# Tuning a nanobody against a fibronectin type-III domain-containing protein

The target, from an Actinomycetes fibronectin type-III domain-containing protein: MTVVKSLDTPPAVGNFDDTVLVQISSASYTEGVPEVGVTFVAPTSGRVLITIGGGLRDNGANATRVFMAPQVFEDDSDGTVVLSPTVGQYGIGSAGEQSEFMYYSRTSLLSDLTPGRVYYARVMHQTSNTPGSPTADIACREITVSPA

The starting nanobody: DVQLVESGGGLVQAGGSLRLSCAASGFTFSDYNMYWGRQAPGKGREWVSGISWDGSTKAYASSVKGRFTISRDNAKNTLYLQMNNLKPEDTALYYCVKRLRPRRGATSRDDKYYYWGQGTQVTVSS

A model of the two together, with the target as the first chain:
């Protein structure tokens, strides 16, 4: 339970999954199984830092790039989207010839949140191609949200 | 009236194979991500594998990747786990696990969002 006052900054929250998503080939951002997300309360500033991370690879000849990016909703995943996942903004991505896991992270600022409102943030992923025998994997998916 | 009925467990020698099945009823199976979990004697529950509602995304614990294969047949409301090259450390009670909310629904960090079946015992002898 987080106690929030008019000037306080709620504690950072995070989530992590140690399974491996295997043979992914989704051309659109999707949340994975299980999804990795956190519920947070916007600080009085209306700003948070979002850090995402994961191990990304294509361990085959497909030259698949793997992308991760955050998605943020008001309330929960049925709520209004306030941040959509994109390749270049807030996200991370692998090289397409990367046969071993390389671990990436990125911290980005999300502004203009309603102070005191509950939000849900989760990591999403997609790939650059959709080969018939996919070889791209994601390991150790992580997200944290800190007041800014 | 959600029911998840696991079957296919048993005693097998190390290096052997088993195929687990989970017959699902009481909900629209094709709307839900599904999972396999396990609990070894004296240990906590652990996630083994997951599969998205449409089968397009699969996940495996590092200890089983390359040996286990998750699949689903939405026409038969059945979840499968093919387990190859079994090791003594795979000995556990294996559970079929359903996410309580449909595919992209709200999720908490809490395990309370999952329903676990009764389990089927897998014993791997050395």
């Amino acid at each position: 339970m987080t106690v929030v006052k008019s000037l306080d900054t709620p504690p950072a929250v995070g989530n992590f999954d140690d399974t491996v998503l295997v043979q992914i080939s989704s051309a659109s951002y999707t949340e994975g199984v299980p999804e990795v997300g956190v519920t947070f309360v916007a600080p009085t500033s209306g700003r948070v830092l979002i850090t995402i991370g994961g191990g990304l690879r294509d361990n085959g000849a497909n030259a698949t790039r793997v992308f991760m990016a955050p998605q943020v909703f008001e309330d929960d995943s049925d709520g209004t989207v306030v941040l959509s996942p994109t390749v270049g903004q807030y996200g991370i991505g692998s090289a397409g010839e990367q046969s071993e896991f390389m671990y990436y992270s990125r911290t980005s600022l999300l502004s203009d949140l309603t102070p005191g409102r509950v939000y849900y943030a989760r990591v999403m992923h997609q790939t650059s191609n959709t080969p018939g025998s996919p070889t791209a994997d994601i390991a150790c998916r992580e997200i944290t949200v800190s007041p800014a | 009236d959600v029911q998840l009925v696991e079957s296919g467990g048993g005693l097998v020698q190390a290096g052997g194979s088993l195929r687990l099945s989970c017959a699902a009823s009481g909900f629209t199976f094709s709307d839900y991500n599904m999972y396999w979990g396990r609990q070894a004697p004296g240990k906590g529950r652990e996630w083994v594998s997951g599969i998205s509602w449409d089968g397009s995304t699969k996940a495996y614990a590092s200890s089983v990747k390359g040996r286990f294969t998750i699949s689903r047949d939405n026409a038969k409301n059945t979840l499968y786990l093919q387990m190859n090259n079994l090791k003594p450390e795979d000995t556990a009670l294996y559970y079929c696990v359903k996410r309580l909310r449909p595919r992209r629904g709200a999720t908490s960090r809490d395990d309370k969002y999952y329903y676990w079946g009764q389990g089927t015992q897998v014993t791997v002898s050395s």

Numbering runs sequentially along each chain, not by an antibody scheme. Residues belong to the binder unless assigned to the target.

At the outset, the binding loops CDR1 and CDR2 cover a nonpolar patch around target Leu21, Val33 and Pro34, while CDR3 arginines pair with target Glu31, Glu35, Asp76 and Asp78. All structures and effects on binding here are computed, not measured. Each trial alters the current lead, initially the starting nanobody.

## The nonpolar patch and acidic loops

Trial 1. Asn33 and Ala59 touch target Val33, and Ala59 also meets target Leu21. How do histidine in place of Asn33 and valine in place of Ala59 affect binding?

Prediction: Binding strength decreases. No reliable complex emerges; the larger side chains may crowd the patch.

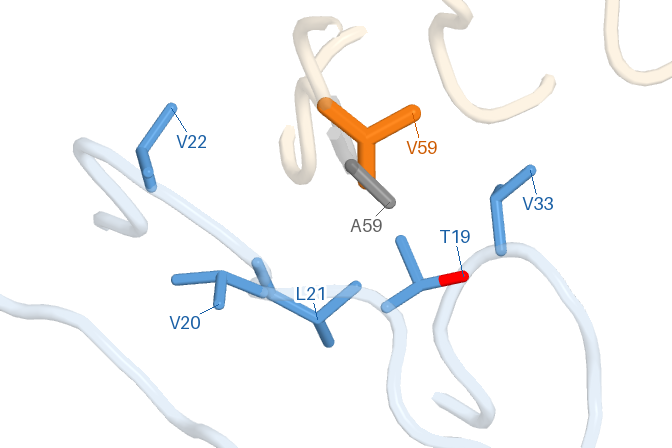
Valine (orange) in place of Ala59 (gray), with target Leu21, Val22 and Val33 (blue). Here and below, any dashes link polar atoms that lie close in one sampled model; some don't hold up in repeat predictions, and the text doesn't count them.

Trial 2. Arg101 forms salt bridges with target Asp76 and Asp78, and Arg104 with target Glu31. Keep or cut tryptophan in place of Arg101 with proline in place of Arg104?

Prediction: Cut; binding worsens. The binder's placement is uncertain, plausibly because both swaps remove charge pairing.

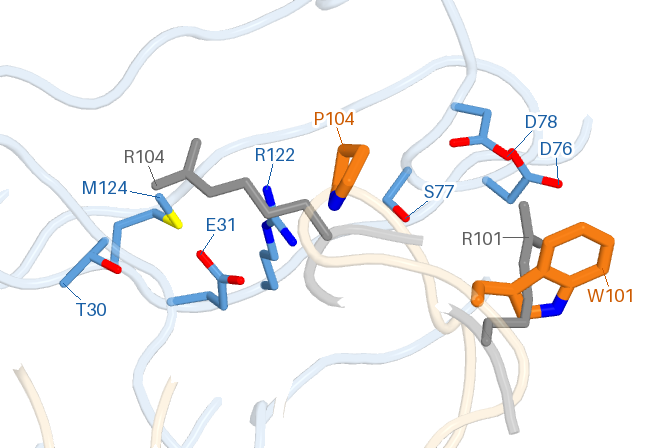
Tryptophan and proline in place of Arg101 and Arg104, with target Glu31, Asp76 and Asp78.

Trial 3. Ser52 grazes target Val33, and Thr107 rests against target Tyr120. Do phenylalanine in place of Ser52 and alanine in place of Thr107 make a stronger or weaker binder?

Prediction: A weaker one, without a dependable structure. Added bulk at 52 or reduced contact at 107 could be responsible.

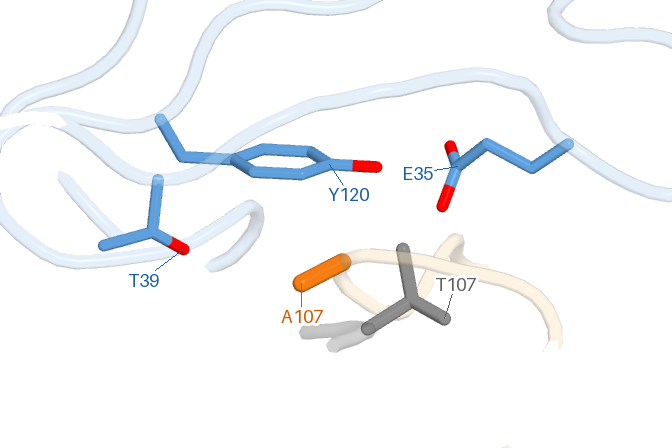
Alanine in place of Thr107, with target Glu35, Thr39 and Tyr120.

Trial 4. Arg99 pairs with target Glu35, and Arg101 with target Asp76 and Asp78. Could aspartate in place of Arg99 and tryptophan in place of Arg101 cost some grip?

Prediction: Yes, the grip loosens. The geometry is unresolved, but aspartate would probably repel the glutamate that arginine attracts.

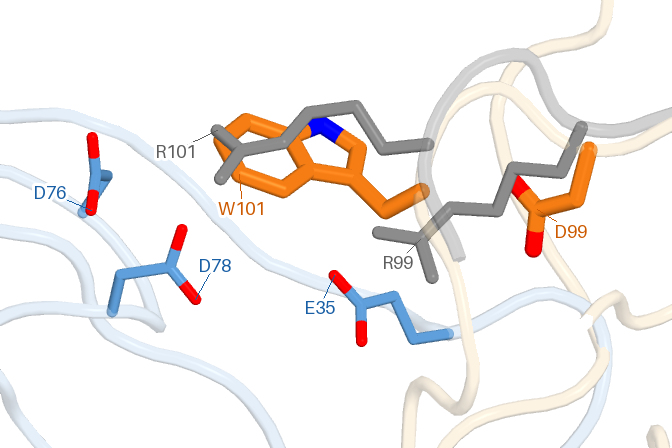
Aspartate and tryptophan in place of Arg99 and Arg101, overlaid on the earlier pose with target Glu35, Asp76 and Asp78.

Trial 5. Trp53 has no consistent partner, and Arg103 only brushes target Glu31. What is the impact of arginine in place of Trp53 and leucine in place of Arg103?

Prediction: Binding strength increases greatly, and this becomes the current lead. Arg53 forms a salt bridge with target Glu31. Leu103 nestles against target Glu35, Ser77 and Tyr120, its backbone hydrogen-bonding to that serine.

The binder also shifts: Ser56 gains a backbone bond to target Ser25, while Tyr60 loses one to target Val20. Both the new charge pair and the leucine's packing may help, but their shares cannot be separated.

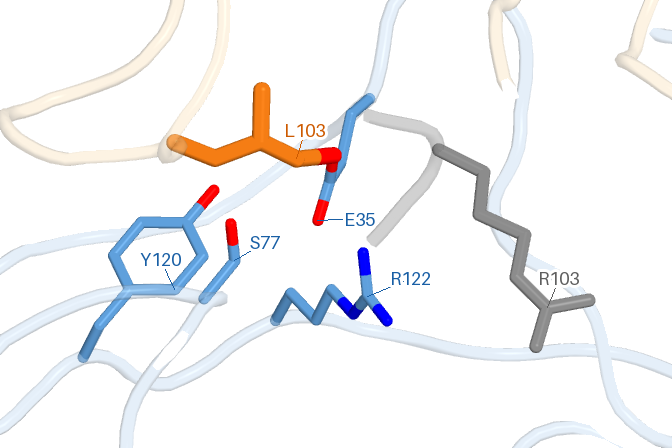
Leucine in place of Arg103, with the old binder overlaid on the new pose beside target Glu35, Ser77 and Tyr120.

## CDR2 beside target His125

Trial 6. Arg53 pairs with target Glu31; Thr57 now touches target Leu21 and hydrogen-bonds to target His125. Keep or cut isoleucine in place of both Arg53 and Thr57?

Prediction: Cut; binding worsens sharply. No trustworthy arrangement appears, perhaps because isoleucine can supply neither polar interaction.

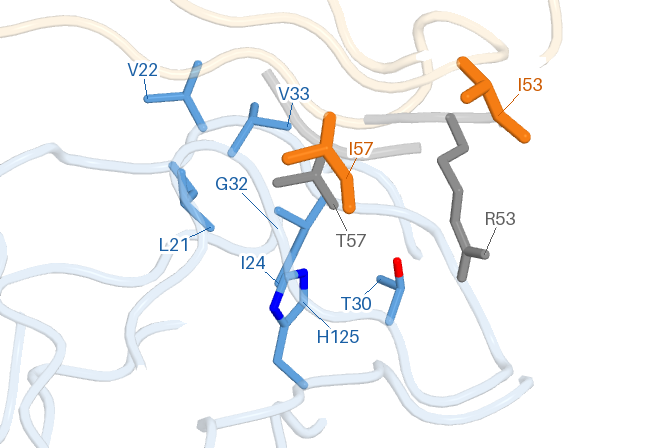
Isoleucine in place of Arg53 and Thr57, with target Leu21, Val33 and His125.

Trial 7. Ser56 lies along target Ser25 and Ser26, and Thr57 against target Leu21 and His125. Is the binder stronger or weaker with glutamine in place of Ser56 and phenylalanine in place of Thr57?

Prediction: Much weaker, with no settled placement. Phenylalanine lacks threonine's hydroxyl and may be too large, though glutamine could also interfere.

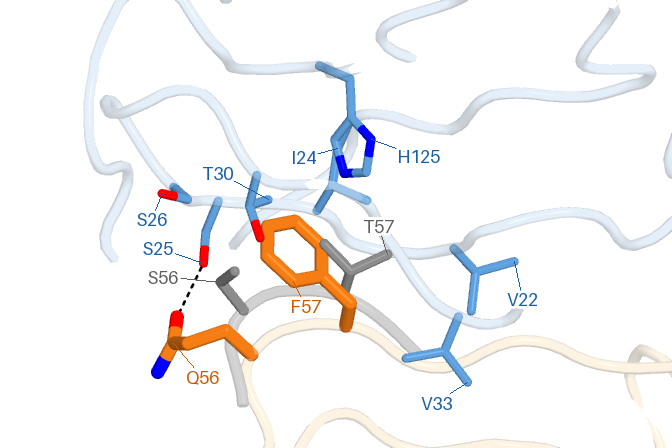
Glutamine and phenylalanine in place of Ser56 and Thr57, with target Ser25, Ser26 and His125.

Trial 8. Thr57 contacts target Leu21 and His125, while Ser108 skims target Asn15. Could aspartate in place of Thr57 and valine in place of Ser108 loosen the grip?

Prediction: Yes, greatly. Asp57 still bonds to target His125 but trades its packing there and on target Leu21 for target Gly32. Val108 meets target Asn15, and Arg109 loses its bond to target Thr19. A hydrogen bond alone may not replace threonine's fit.

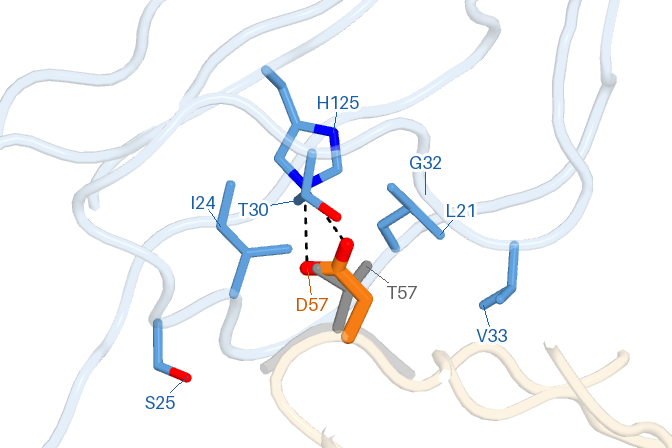
Aspartate in place of Thr57, with target Leu21, Gly32 and His125.

## CDR3 along the target's strands

Trial 9. Ser52 grazes target Val33; Ala106 sits loosely by target Gly14, Asn15, Gly37 and Val38. How do asparagine in place of Ser52 and isoleucine in place of Ala106 affect binding?

Prediction: Binding strength increases, and both swaps carry forward. Ile106 presses against target Asn15, while Asn52 remains peripheral. Asn33 moves its hydrogen bond from target Gly32 to target Glu31. Better filling at 106 is one plausible contributor.

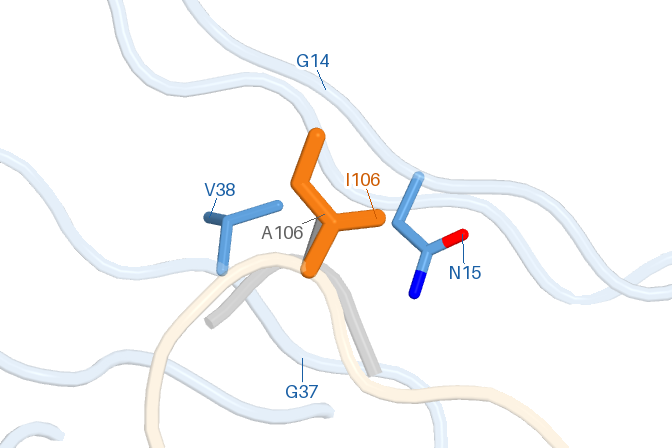
Isoleucine in place of Ala106, with target Gly14, Asn15, Gly37 and Val38.

Trial 10. Ile106 touches target Asn15, and Thr107 hydrogen-bonds to target Asn15, Gly37 and Tyr120. Keep or cut leucine in place of Ile106 with valine in place of Thr107?

Prediction: Keep; binding improves, making this the current lead. Leu106 additionally reaches target Val38. Val107 retains the backbone bonds, gives up the hydroxyl's, and fits against target Glu35, Gly37 and Tyr120. Arg109 gains a salt bridge with target Asp18. These gains apparently outweigh the lost bonds.

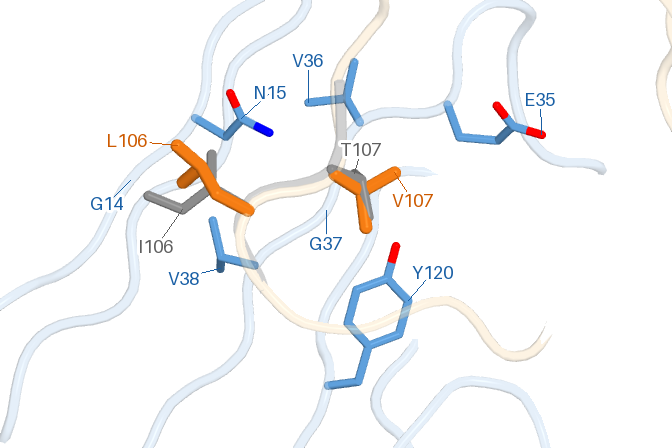
Leucine and valine in place of Ile106 and Thr107, with target Asn15, Gly37, Val38 and Tyr120.

## Around target Val33, Thr39 and Asp76

Trial 11. Ile51 brushes target Val33, and Thr57 meets target Leu21 and His125. Do glutamine in place of Ile51 and asparagine in place of Thr57 strengthen or weaken binding?

Prediction: They weaken it greatly, leaving the complex uncertain. Asparagine may fit poorly, or glutamine may disturb the nanobody's own packing.

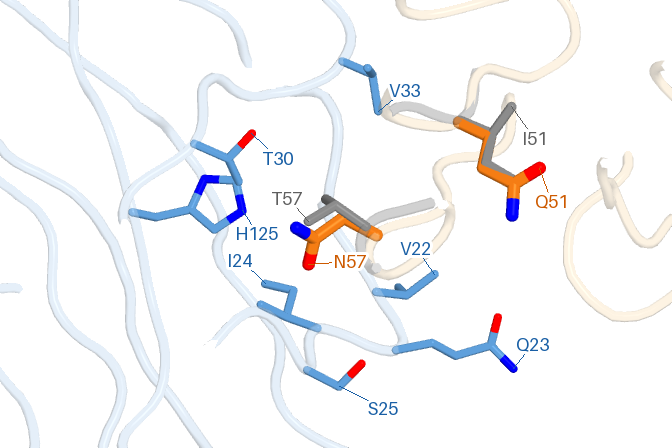
Glutamine and asparagine in place of Ile51 and Thr57, overlaid on the earlier pose with target Val33 and His125.

Trial 12. Arg104 leans on target Asp76; Tyr114 skims target Pro34 and Glu35. Could lysine in place of Arg104 and phenylalanine in place of Tyr114 cost any grip?

Prediction: Yes, a great deal. Lys104 keeps its partner, Phe114 has none, and Arg109 gains a salt bridge with target Asp17. Asn33 and Tyr35 lose their bonds to target Glu35, and Ala59 leaves target Leu21. These conservative swaps seem to act indirectly.

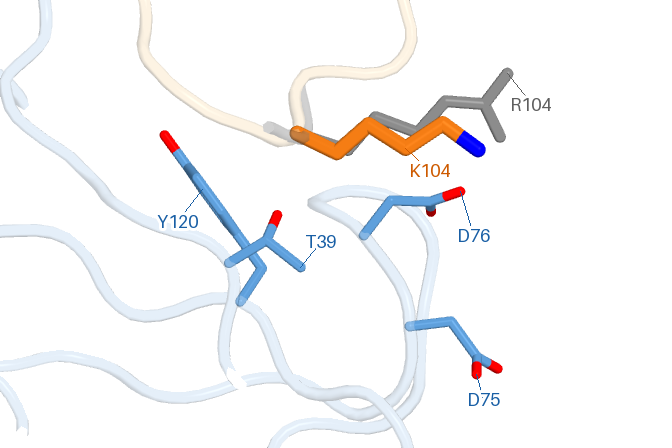
Lysine in place of Arg104, with target Thr39, Asp76 and Tyr120.

Trial 13. Asn33 hydrogen-bonds to target Glu31 and Glu35; Leu106 touches target Asn15 and Val38. What follows from tyrosine in place of Asn33 and arginine in place of Leu106?

Prediction: Binding strength falls steeply. No reliable structure results; either larger side chain could overfill its site.

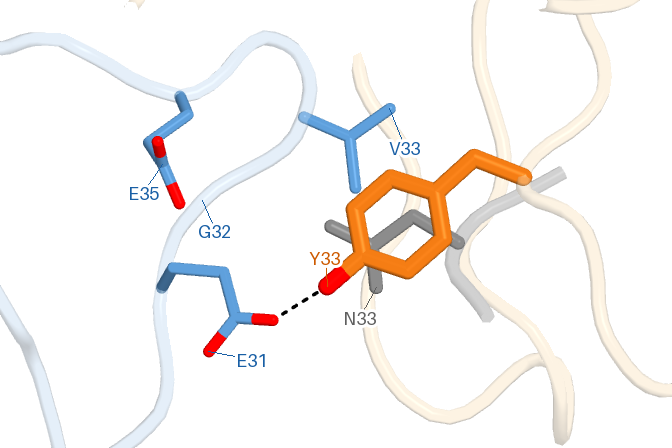
Tyrosine in place of Asn33, with target Glu31, Val33 and Glu35.

Trial 14. Gly50 lightly contacts target Val33, and Arg104 rests on target Asp76. Keep or cut aspartate in place of Gly50 with valine in place of Arg104?

Prediction: Cut; binding worsens greatly. Placement is unclear, but both swaps make the binder more negative, probably a poor match for this acidic surface.

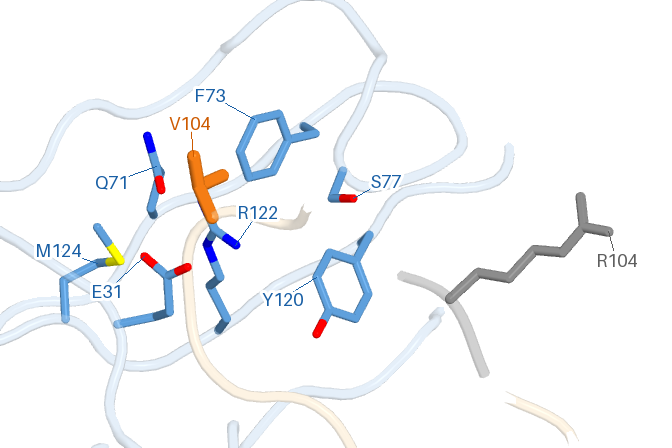
Valine in place of Arg104, overlaid on the earlier pose with target Ser77, Tyr120 and Arg122.

Trial 15. Arg104 touches target Asp76, and Gly105's backbone bonds to target Thr39. Is the binder stronger or weaker with lysine in place of Arg104 and tryptophan in place of Gly105?

Prediction: Far weaker, with no convincing complex. Tryptophan may block the backbone's approach, although Lys104 also features in trial 12's loss.

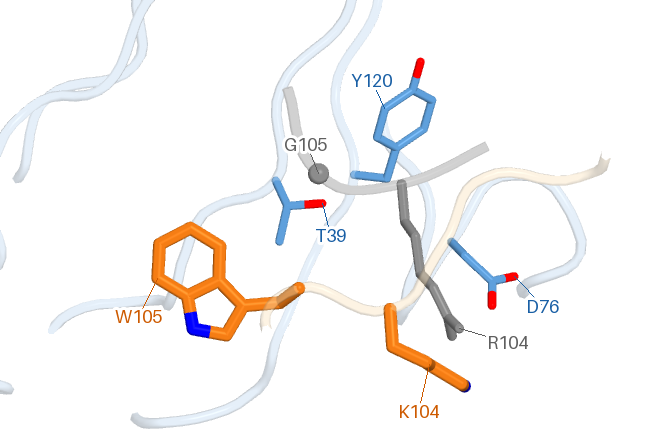
Lysine and tryptophan in place of Arg104 and Gly105, overlaid on the earlier pose with target Thr39 and Asp76.

Trial 16. Asn52 grazes target Thr30, Glu31 and Val33; Gly105 bonds to target Thr39. Could valine in place of Asn52 and proline in place of Gly105 loosen the grip?

Prediction: Yes, severely, and the geometry is unresolved. Proline restricts the backbone and lacks an amide hydrogen, so it may break the pairing with target Thr39.

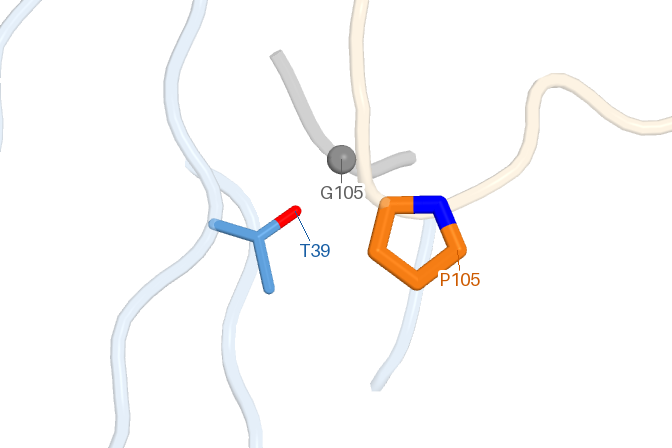
Proline in place of Gly105, with target Thr39.

Trial 17. Asn52 brushes the target loop around Glu31, and Tyr114 skims target Pro34 and Glu35. How do tyrosine in place of Asn52 and valine in place of Tyr114 affect binding?

Prediction: Binding strength decreases greatly, without a dependable pose. Such light contacts do not explain the loss.

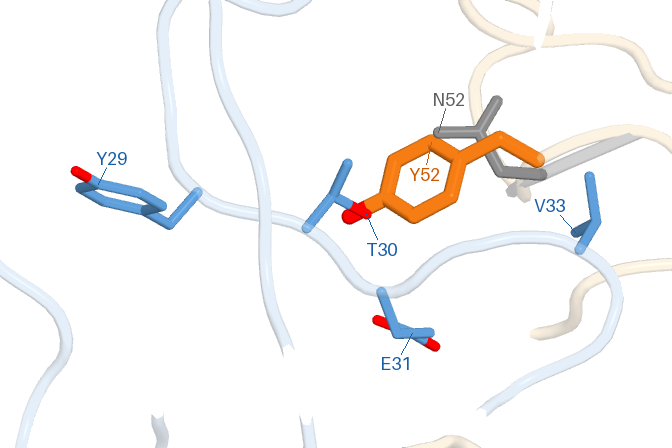
Tyrosine in place of Asn52, overlaid on the earlier pose with target Thr30, Glu31 and Val33.

Trial 18. Tyr35 covers target Val33 and Pro34 and bonds to target Glu35; Val107 engages target Asn15, Glu35, Gly37 and Tyr120. Keep or cut leucine in place of Tyr35 with isoleucine in place of Val107?

Prediction: Cut; binding worsens sharply. Leu35 retains only target Val33, and Ile107 only target Tyr120. Arg109 gains target Asp17, but Ala59 loses target Val33 and Gly105 its backbone pairing with target Thr39. Leucine cannot replace tyrosine's hydroxyl, and isoleucine may lift CDR3 off the strand.

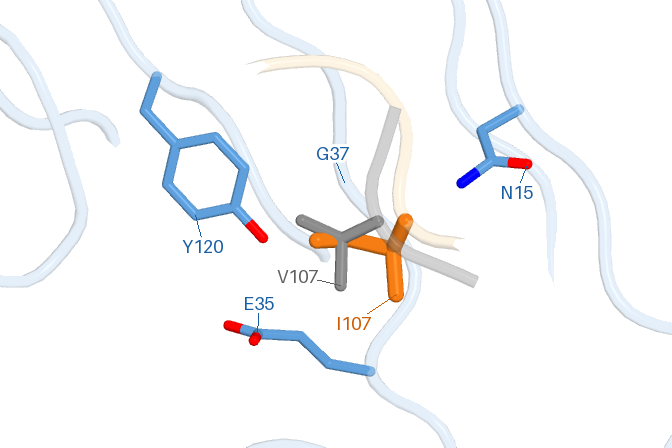
Isoleucine in place of Val107, with target Asn15, Glu35, Gly37 and Tyr120.

## The whole interface

The best design comes from trial 10 and carries Asn52, Arg53, Leu103, Leu106 and Val107. It is predicted to bind far better than the start, with a confidently modelled interface.

Its sequence: DVQLVESGGGLVQAGGSLRLSCAASGFTFSDYNMYWGRQAPGKGREWVSGINRDGSTKAYASSVKGRFTISRDNAKNTLYLQMNNLKPEDTALYYCVKRLRPLRGLVSRDDKYYYWGQGTQVTVSS

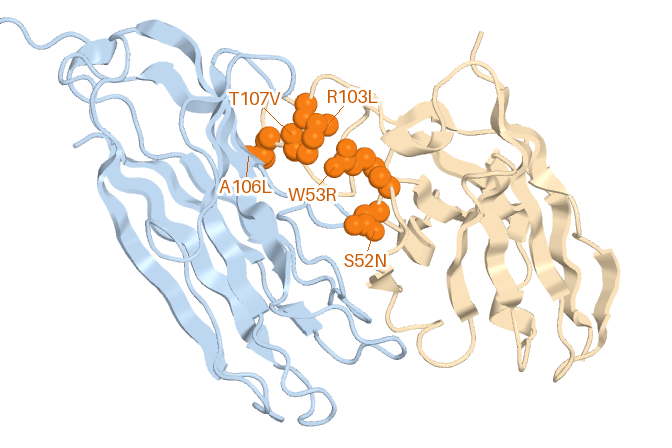
The final complex, with the target pale blue, the binder pale orange and side chains that differ from the start as orange spheres.

The predictions favor medium-sized nonpolar side chains in CDR3: Leu103 and Val107 against target Glu35 and Tyr120, and Leu106 against target Asn15 and Val38. Gly105 lies among them, its backbone bonded to target Thr39.

They also favor polar partners for the target's acids: Asn33, Tyr35 and Arg99 at target Glu35, Arg104 beside target Asp76, and Arg109 at target Asp18. Arg53 is retained, though its salt bridge is not among the final contacts. In CDR2, compact Thr57 and Ala59 sit against target Leu21, while Ser56 and Lys58 pair with the target's backbone.

Because the swaps come in pairs, lessons about single positions remain inferences. The predictions argue against extra bulk at 33, 59 or 105, aromatic rings at 52, acids at 50 or 99, and replacing Thr57 or Arg104. They favor filling space only while the surrounding backbone bonds survive.